Target, a potassium channel family protein from Roseobacteraceae: MRIIVVGASRFGVATLKQVMDKGHEAVLVDQSRERLDDISDEVECGLVHGDGTLPSILREAIGDGADVLMMLTNHDEANILGAAVGRSIGVERIVVQIIRPELLPICEELGLDEVVMPHETVARSIVSSLETGDNTRERTETDVENANSTD

Starting design, a 68-residue minibinder: SREFLRRAVPVLRELGVMDMSLEEVERRYGPEAAEAVRQYRAGRLTEEEEARVSRVLMRVAMAAVREQ

Predicted structure:
Amino acid sequence: MRIIVVGASRFGVATLKQVMDKGHEAVLVDQSRERLDDISDEVECGLVHGDGTLPSILREAIGDGADVLMMLTNHDEANILGAAVGRSIGVERIVVQIIRPELLPICEELGLDEVVMPHETVARSIVSSLETGDNTRERTETDVENANSTD
Amino acid sequence: SREFLRRAVPVLRELGVMDMSLEEVERRYGPEAAEAVRQYRAGRLTEEEEARVSRVLMRVAMAAVREQ
């Protein structure tokens, strides 16, 4: 697939590296030339320097077409706006990172249905493992099992 | 909100919308869009007005992108 990643955040770069490990074609968009230079030493992908919410920048990154746009900056409003612009350019699959859950209603209003909340996902995984480990409390001989249930 | 408005206006400016007359905005994007642009240009928006204006301007940006 051809995948556009907007945002050289820690989550964005981690996602980009996994995208590349799976053999996909990728373009990274970021406003920091320094971050793009650092990434270019580690990953062979396209690089676009600019604001990933601007139509001109997104069109440059998309080129002849993109299968997925991933808005993975640390700025929820930028992610939502860039996703809306990308949808209007014609990208059919868009992944949006959201940190603040109060912004989910505007995502729904804009038809952005593939939203990821990394902190919530990890937090739910951690708490779920505590419940699995606490279910056996009748015997002192019963060891608490560490169940690693993650989404 | 103020952050959405701050980010949406540069998009509209790149697309030429912020240079249009209110009459042209209304013709192309409807009366709600023209009112939002008018309110943005006038300034001094309340929080409720910022939320509504930013949402309208985001929809205008999407429509303007599709026109290109």

The site is largely helical. Target Pro55, Leu81, Ala84 and Ile89 provide a hydrophobic surface, accompanied by polar Ser56 and Ser88 and acidic Glu77 and Glu109. The binder meets it with helix 1, which reaches from target Glu77 to Ser56, and helix 4, which reaches from target Glu109 to Ser88. All structures and binding changes here come from computational predictions rather than measurements. Each variant is compared with the baseline, the best design up to that point.

## Variant 1: positions 11 and 68

Mutating valine 11 to phenylalanine and glutamine 68 to leucine is predicted to leave the binder far less able to bind. Phe11 keeps target Pro55 and Leu81 and adds Val85, while the terminal Leu68 settles against target Pro55 and Ser88. However, binder Phe4 loses target Ile80 and Leu103, so the added bulk may disturb the seating of helix 1.

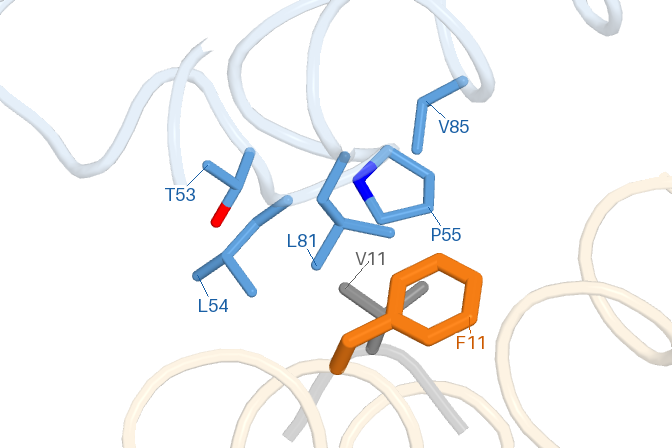
Valine 11 to phenylalanine, with the old side chain gray, the new one orange, and target Thr53, Leu54, Pro55, Leu81 and Val85 blue. In every panel, a dashed line is a polar contact in that particular model; the text counts only contacts that most of the models share.

## Variant 2: positions 4, 55 and 65

Taken together, phenylalanine 4 to valine, arginine 55 to tyrosine and valine 65 to glutamine are expected to bind far less tightly than the baseline. No reliable pose emerges. The mutations remove a ring touching target Ile80, Leu103 and Ile106, a salt bridge to Glu109, and a nonpolar side chain against Pro55 and Ile89. Any of these losses could matter.

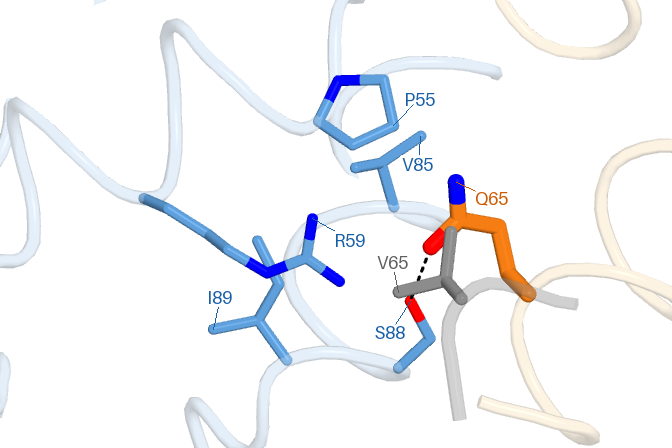
Valine 65 to glutamine, with target Pro55, Arg59, Val85, Ser88 and Ile89.

## Variant 3: position 13

It seems that arginine 13 to glutamate is strongly unfavorable to modelled binding. Neither side chain has a stable target contact, yet the pose shifts and binder Phe4 loses target Ile80 and Ile106. Direct contacts do not explain this, although extra negative charge on helix 1 may suit an acidic site poorly.

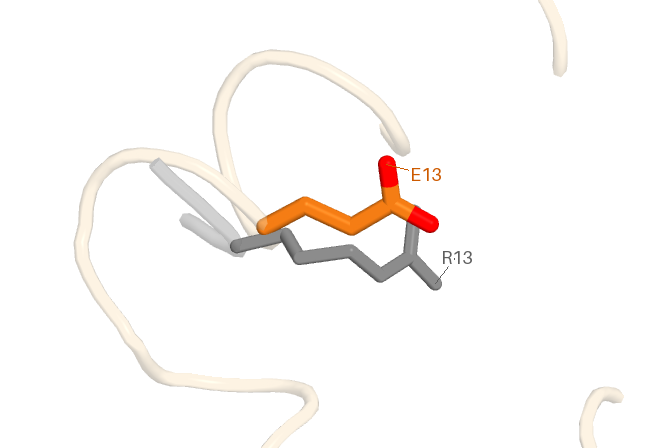
Arginine 13 to glutamate, with no target residue near enough to draw.

## Variant 4: position 62

In terms of predicted binding, methionine 62 to glutamine is an improvement. On helix 4, Gln62 preserves methionine's packing against target Ala84 and its backbone hydrogen bond to Ser88. It adds a hydrogen bond to the Ala84 backbone, which an amide can donate and a thioether cannot, and this plausibly explains the gain. Binder Val11 also picks up target Thr53. This variant replaces the starting design as the baseline.

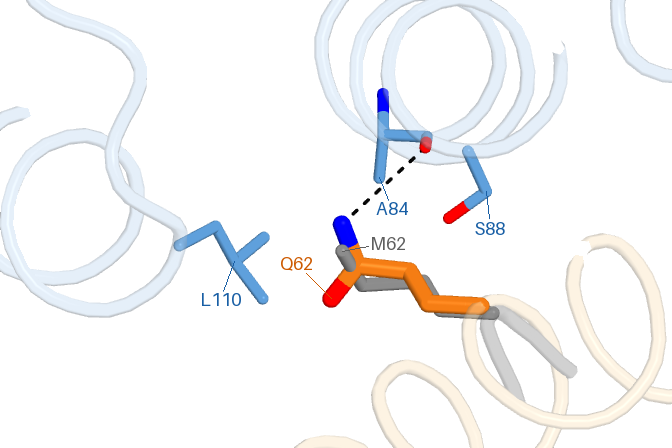
Methionine 62 to glutamine, with target Ala84, Ser88 and Leu110.

## Variant 5: positions 8 and 50

With alanine 8 to isoleucine and glutamate 50 to alanine included, the binder is expected to outbind the baseline. Ala8 only grazes target Leu81, whereas the larger Ile8 rests against it, and binder Met58 gains target Ala84. Position 50 has no lasting target contact in either form. Better hydrophobic packing and reduced negative charge could each contribute, and both mutations are carried forward.

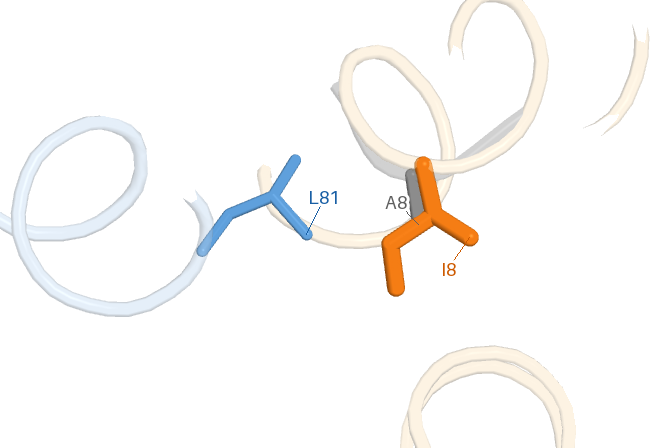
Alanine 8 to isoleucine, with target Leu81.

## Variant 6: positions 4, 15 and 55

For phenylalanine 4 to isoleucine, leucine 15 to arginine and arginine 55 to leucine, the prediction is a setback. Ile4 keeps target Glu77 and Ile106 but loses Ile80, and Arg15 puts a charged residue against nonpolar target Pro55. Leu55 still touches target Glu109 but cannot form the salt bridge. Binder Ile8 also loses target Leu81.

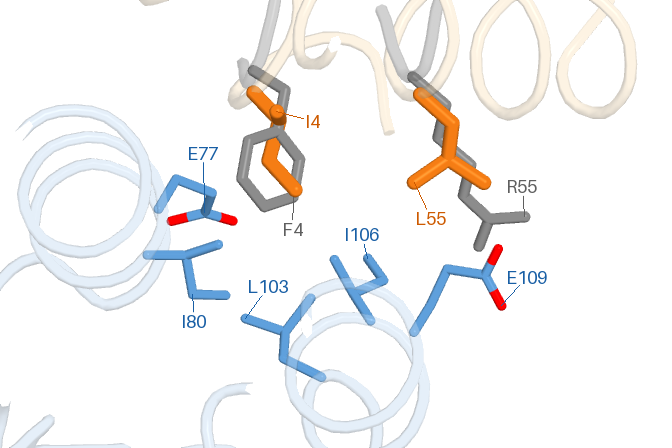
Phenylalanine 4 to isoleucine and arginine 55 to leucine, with target Glu77, Ile80, Leu103, Ile106 and Glu109.

## Variant 7: positions 4, 7 and 14

Mutating phenylalanine 4 to alanine, arginine 7 to alanine and glutamate 14 to serine is predicted to leave the binder much less able to bind. The pose changes: Ala4 has no stable contact, Ala7 leaves target Glu77 and Ala78, and position 14 hydrogen bonds to target Glu77 instead of Ser56. Shortening all three side chains probably removes what holds helix 1 in register.

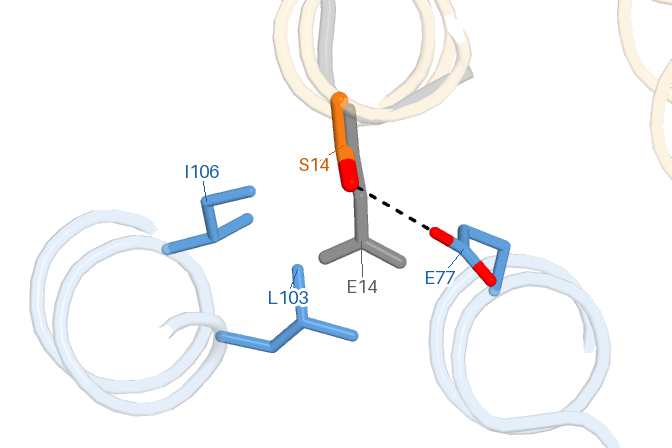
Glutamate 14 to serine, with the old binder laid onto the new pose beside target Glu77, Leu103 and Ile106.

## Variant 8: positions 4, 14 and 55

Taken together, phenylalanine 4 to tyrosine, glutamate 14 to isoleucine and arginine 55 to glutamate give far weaker computed binding. The pose is uncertain, so only the old contacts offer clues. An isoleucine side chain cannot replace the hydrogen bonds to target Ser56, and Glu55 may repel the former salt bridge partner, target Glu109.

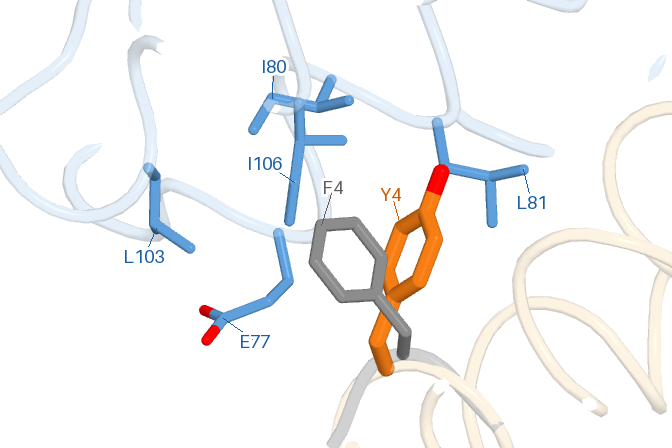
Phenylalanine 4 to tyrosine, laid onto the earlier pose beside target Glu77, Ile80, Leu81, Leu103 and Ile106.

## Variant 9: positions 4, 58 and 61

It seems that phenylalanine 4 to leucine, methionine 58 to isoleucine and alanine 61 to valine are jointly favorable to modelled binding. Leu4 retains only target Glu77, giving up Ile80 and Ile106. On helix 4, Ile58 adds target Leu81 to the baseline's Ala84 and Leu110 contacts, and Val61 just reaches target Val85. A closer hydrophobic fit there may outweigh the lost ring, though no mutation is isolated. All three enter the baseline.

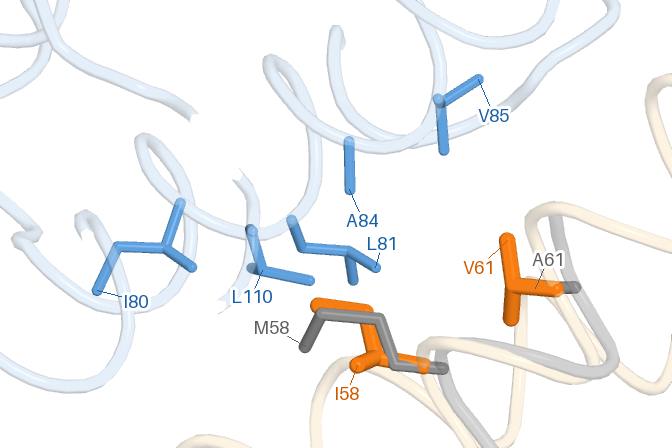
Methionine 58 to isoleucine and alanine 61 to valine, with target Ile80, Leu81, Ala84, Val85 and Leu110.

## Variant 10: position 59

In terms of predicted binding, arginine 59 to phenylalanine is neither a clear gain nor a loss. In this baseline, binder Arg59 hydrogen bonds to the backbone of target Glu109. Phe59 instead lies against target Glu109 and Leu110, apparently an even trade. The baseline keeps arginine.

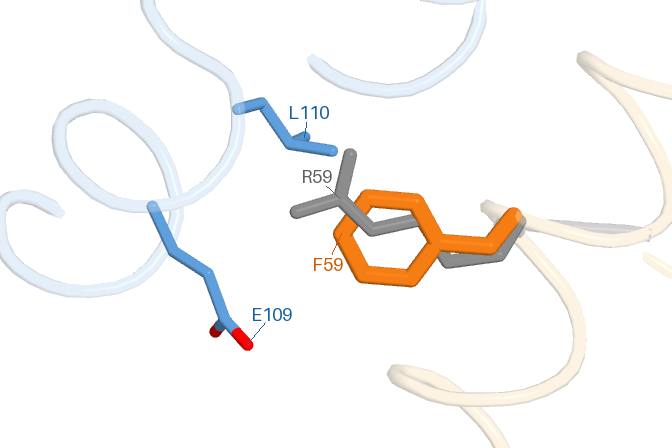
Arginine 59 to phenylalanine, with target Glu109 and Leu110.

## Variant 11: positions 4, 11 and 61

With leucine 4 to arginine, valine 11 to isoleucine and valine 61 to histidine included, the binder is expected to fall far below the baseline. It cannot be placed reliably on the target. Val11 fits against target Thr53, Pro55 and Leu81, and Val61 lies near Val85, so larger replacements may crowd the interface, but the cause is unresolved.

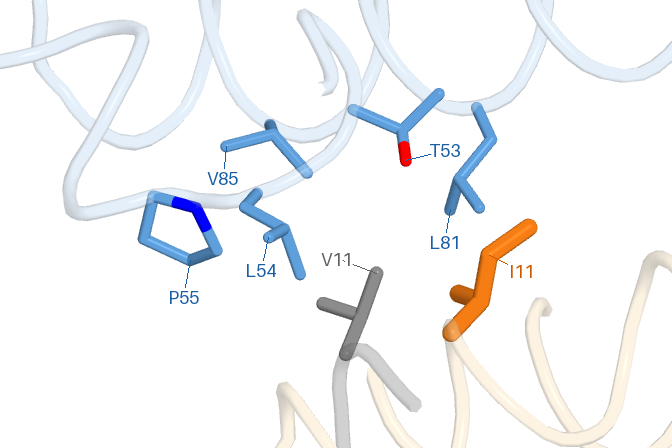
Valine 11 to isoleucine, laid onto the earlier pose beside target Thr53, Leu54, Pro55, Leu81 and Val85.

## Variant 12: position 59

For arginine 59 to leucine, the prediction is a roughly neutral change. Leu59 gives up the hydrogen bond to target Glu109 and only brushes Leu110. Since little replaces that bond, it probably contributes little. The mutation is not retained.

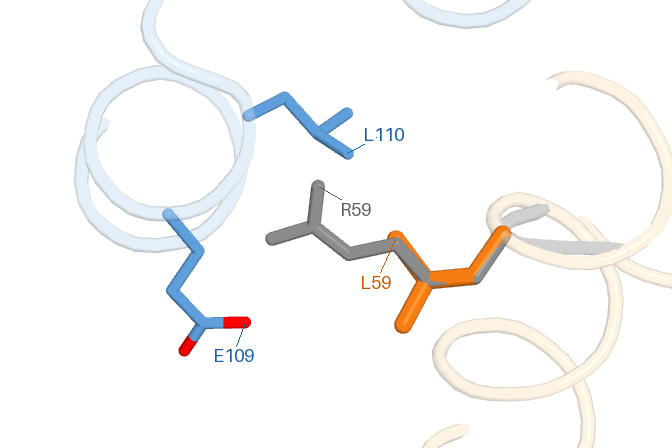
Arginine 59 to leucine, with target Glu109 and Leu110.

## Variant 13: position 7

Mutating arginine 7 to tryptophan is predicted to leave the binder about as able to bind as before. Trp7 keeps target His75 and Ala78 and exchanges Glu77 for Thr53. A broad ring appears able to stand in for the long arginine, suggesting that positive charge is dispensable here. The baseline is unchanged.

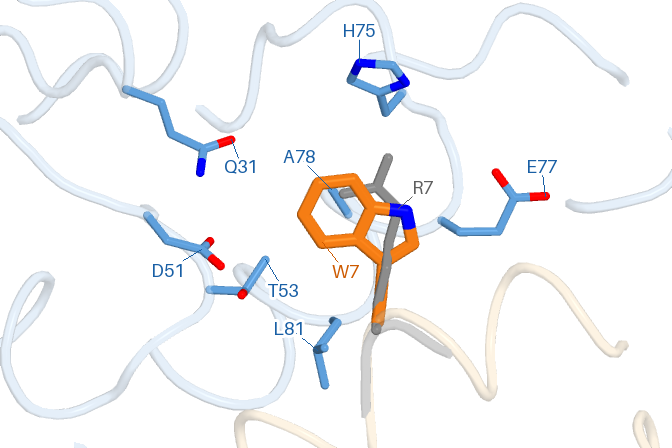
Arginine 7 to tryptophan, with target residues including Thr53, His75, Glu77 and Ala78.

## Variant 14: positions 7 and 15

Taken together, arginine 7 to glutamate and leucine 15 to arginine give much weaker computed binding. Glu7 loses target His75 and stays against Ala78 and Glu77, where like charges may repel. Arg15 still touches target Pro55 but, as in variant 6, replaces a hydrophobic partner with a charged one. Either mutation could be responsible.

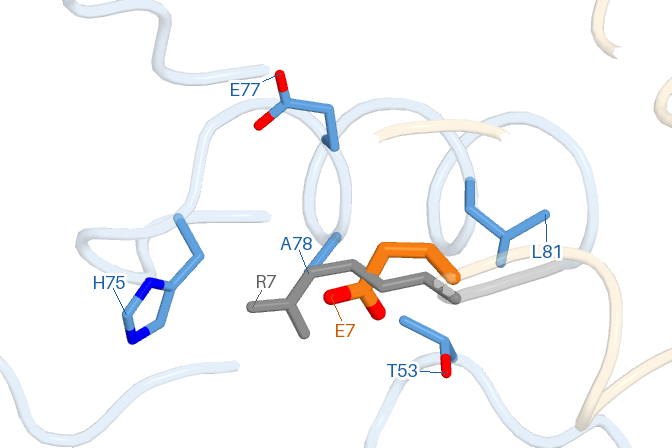
Arginine 7 to glutamate, with target Thr53, His75, Glu77, Ala78 and Leu81.

## Variant 15: positions 14 and 15

It seems that glutamate 14 to valine with leucine 15 to isoleucine is unfavorable to modelled binding. Glu14 touches target Leu54 and hydrogen bonds to both the side chain and backbone of Ser56, and Val14 keeps none of this. Ile15 scarcely reaches target Pro55, and binder Val11 loses target Leu81, suggesting that this end of helix 1 loosens.

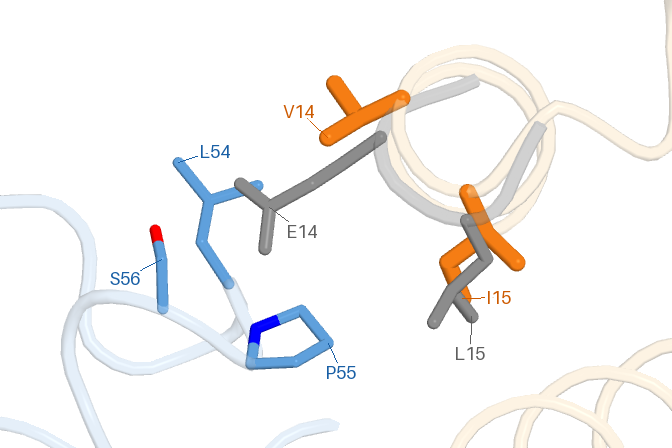
Glutamate 14 to valine and leucine 15 to isoleucine, with target Leu54, Pro55 and Ser56.

## Variant 16: positions 8 and 62

In terms of predicted binding, isoleucine 8 to methionine with glutamine 62 to proline is a step backward. Met8 still meets target Leu81, but Pro62 loses the hydrogen bond and packing with target Ala84. Binder Ile58 also loses Ala84, and Val65 loses target Pro55 and Arg59. Proline lacks the backbone NH that a helix relies on and may distort helix 4.

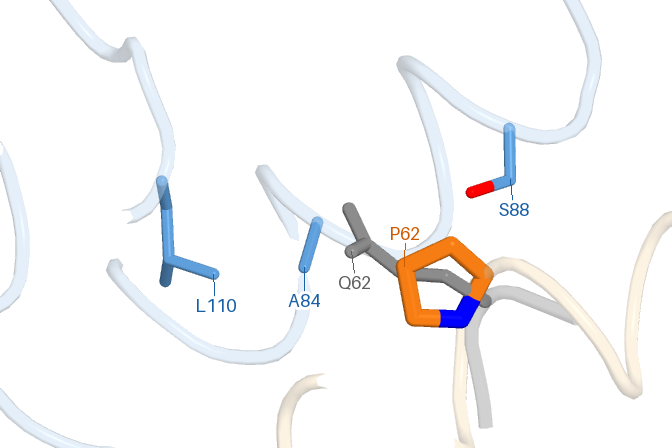
Glutamine 62 to proline, with target Ala84, Ser88 and Leu110.

## Variant 17: positions 3, 59 and 62

With glutamate 3 to tryptophan, arginine 59 to glutamine and glutamine 62 to tyrosine included, the binder is expected to underperform the baseline by a wide margin. Trp3 removes a like charge beside target Glu77, while Gln59 loses the bond to Glu109. Tyr62 reaches target Arg87 and hydrogen bonds to the backbone of Leu110 instead of Ala84. Binder Arg7 loses target His75 and Glu77, and Glu14 loses Leu54, so the bulky rings may unsettle helix 1.

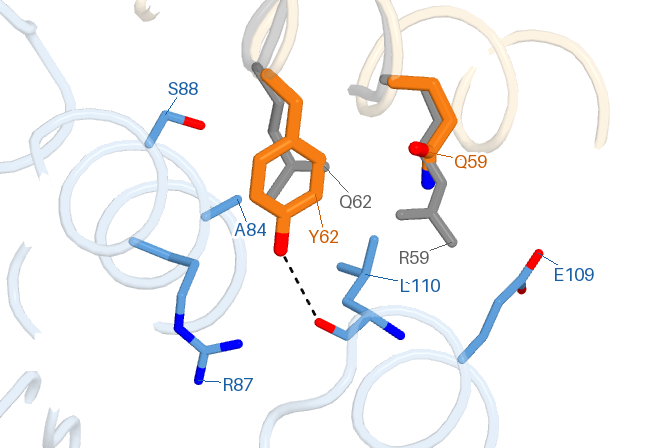
Glutamine 62 to tyrosine and arginine 59 to glutamine, with target Ala84, Arg87, Ser88, Glu109 and Leu110.

## The final design

The best design is variant 9: SRELLRRIVPVLRELGVMDMSLEEVERRYGPEAAEAVRQYRAGRLTEEEAARVSRVLIRVVQAAVREQ

It carries Leu4, Ile8, Ala50, Ile58, Val61 and Gln62. Its interface is modelled with confidence, and it is predicted to bind far better than the starting design.

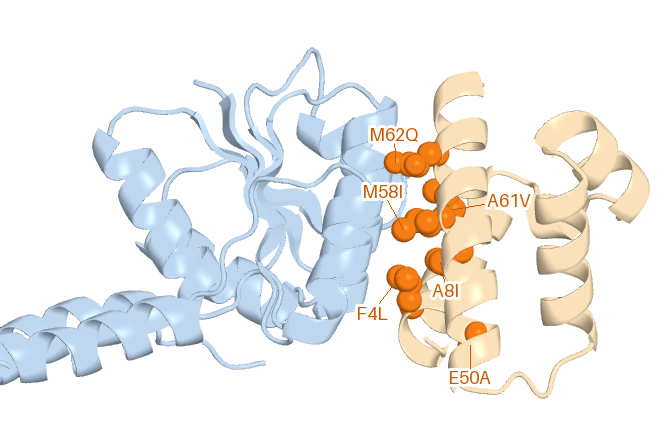
The final complex, with the target pale blue, the binder pale orange and side chains that differ from the start as orange spheres.

The predictions favor aliphatic side chains over the target's hydrophobic surface: binder Ile8, Val11 and Ile58 on Leu81, and Val11, Leu15 and Val65 on Pro55. Around these they favor polar partners, with binder Glu14 bonding to target Ser56, Arg55 pairing with Glu109, and Gln62 bonding to the Ala84 backbone. Only the benefit of Gln62 is isolated, and the other preferences are inferred from contacts and combined mutations. Binder position 7 accepts arginine or tryptophan, position 59 accepts arginine, phenylalanine or leucine, and position 4 need not be aromatic.

The predictions disfavor glutamate at binder position 13, despite its lack of direct contact. Less certainly, they argue against acidic residues at 7 and 55 facing the target's glutamates, arginine at 15, larger residues at 11, proline or tyrosine at 62, and any replacement at 14 that gives up the hydrogen bonds to target Ser56.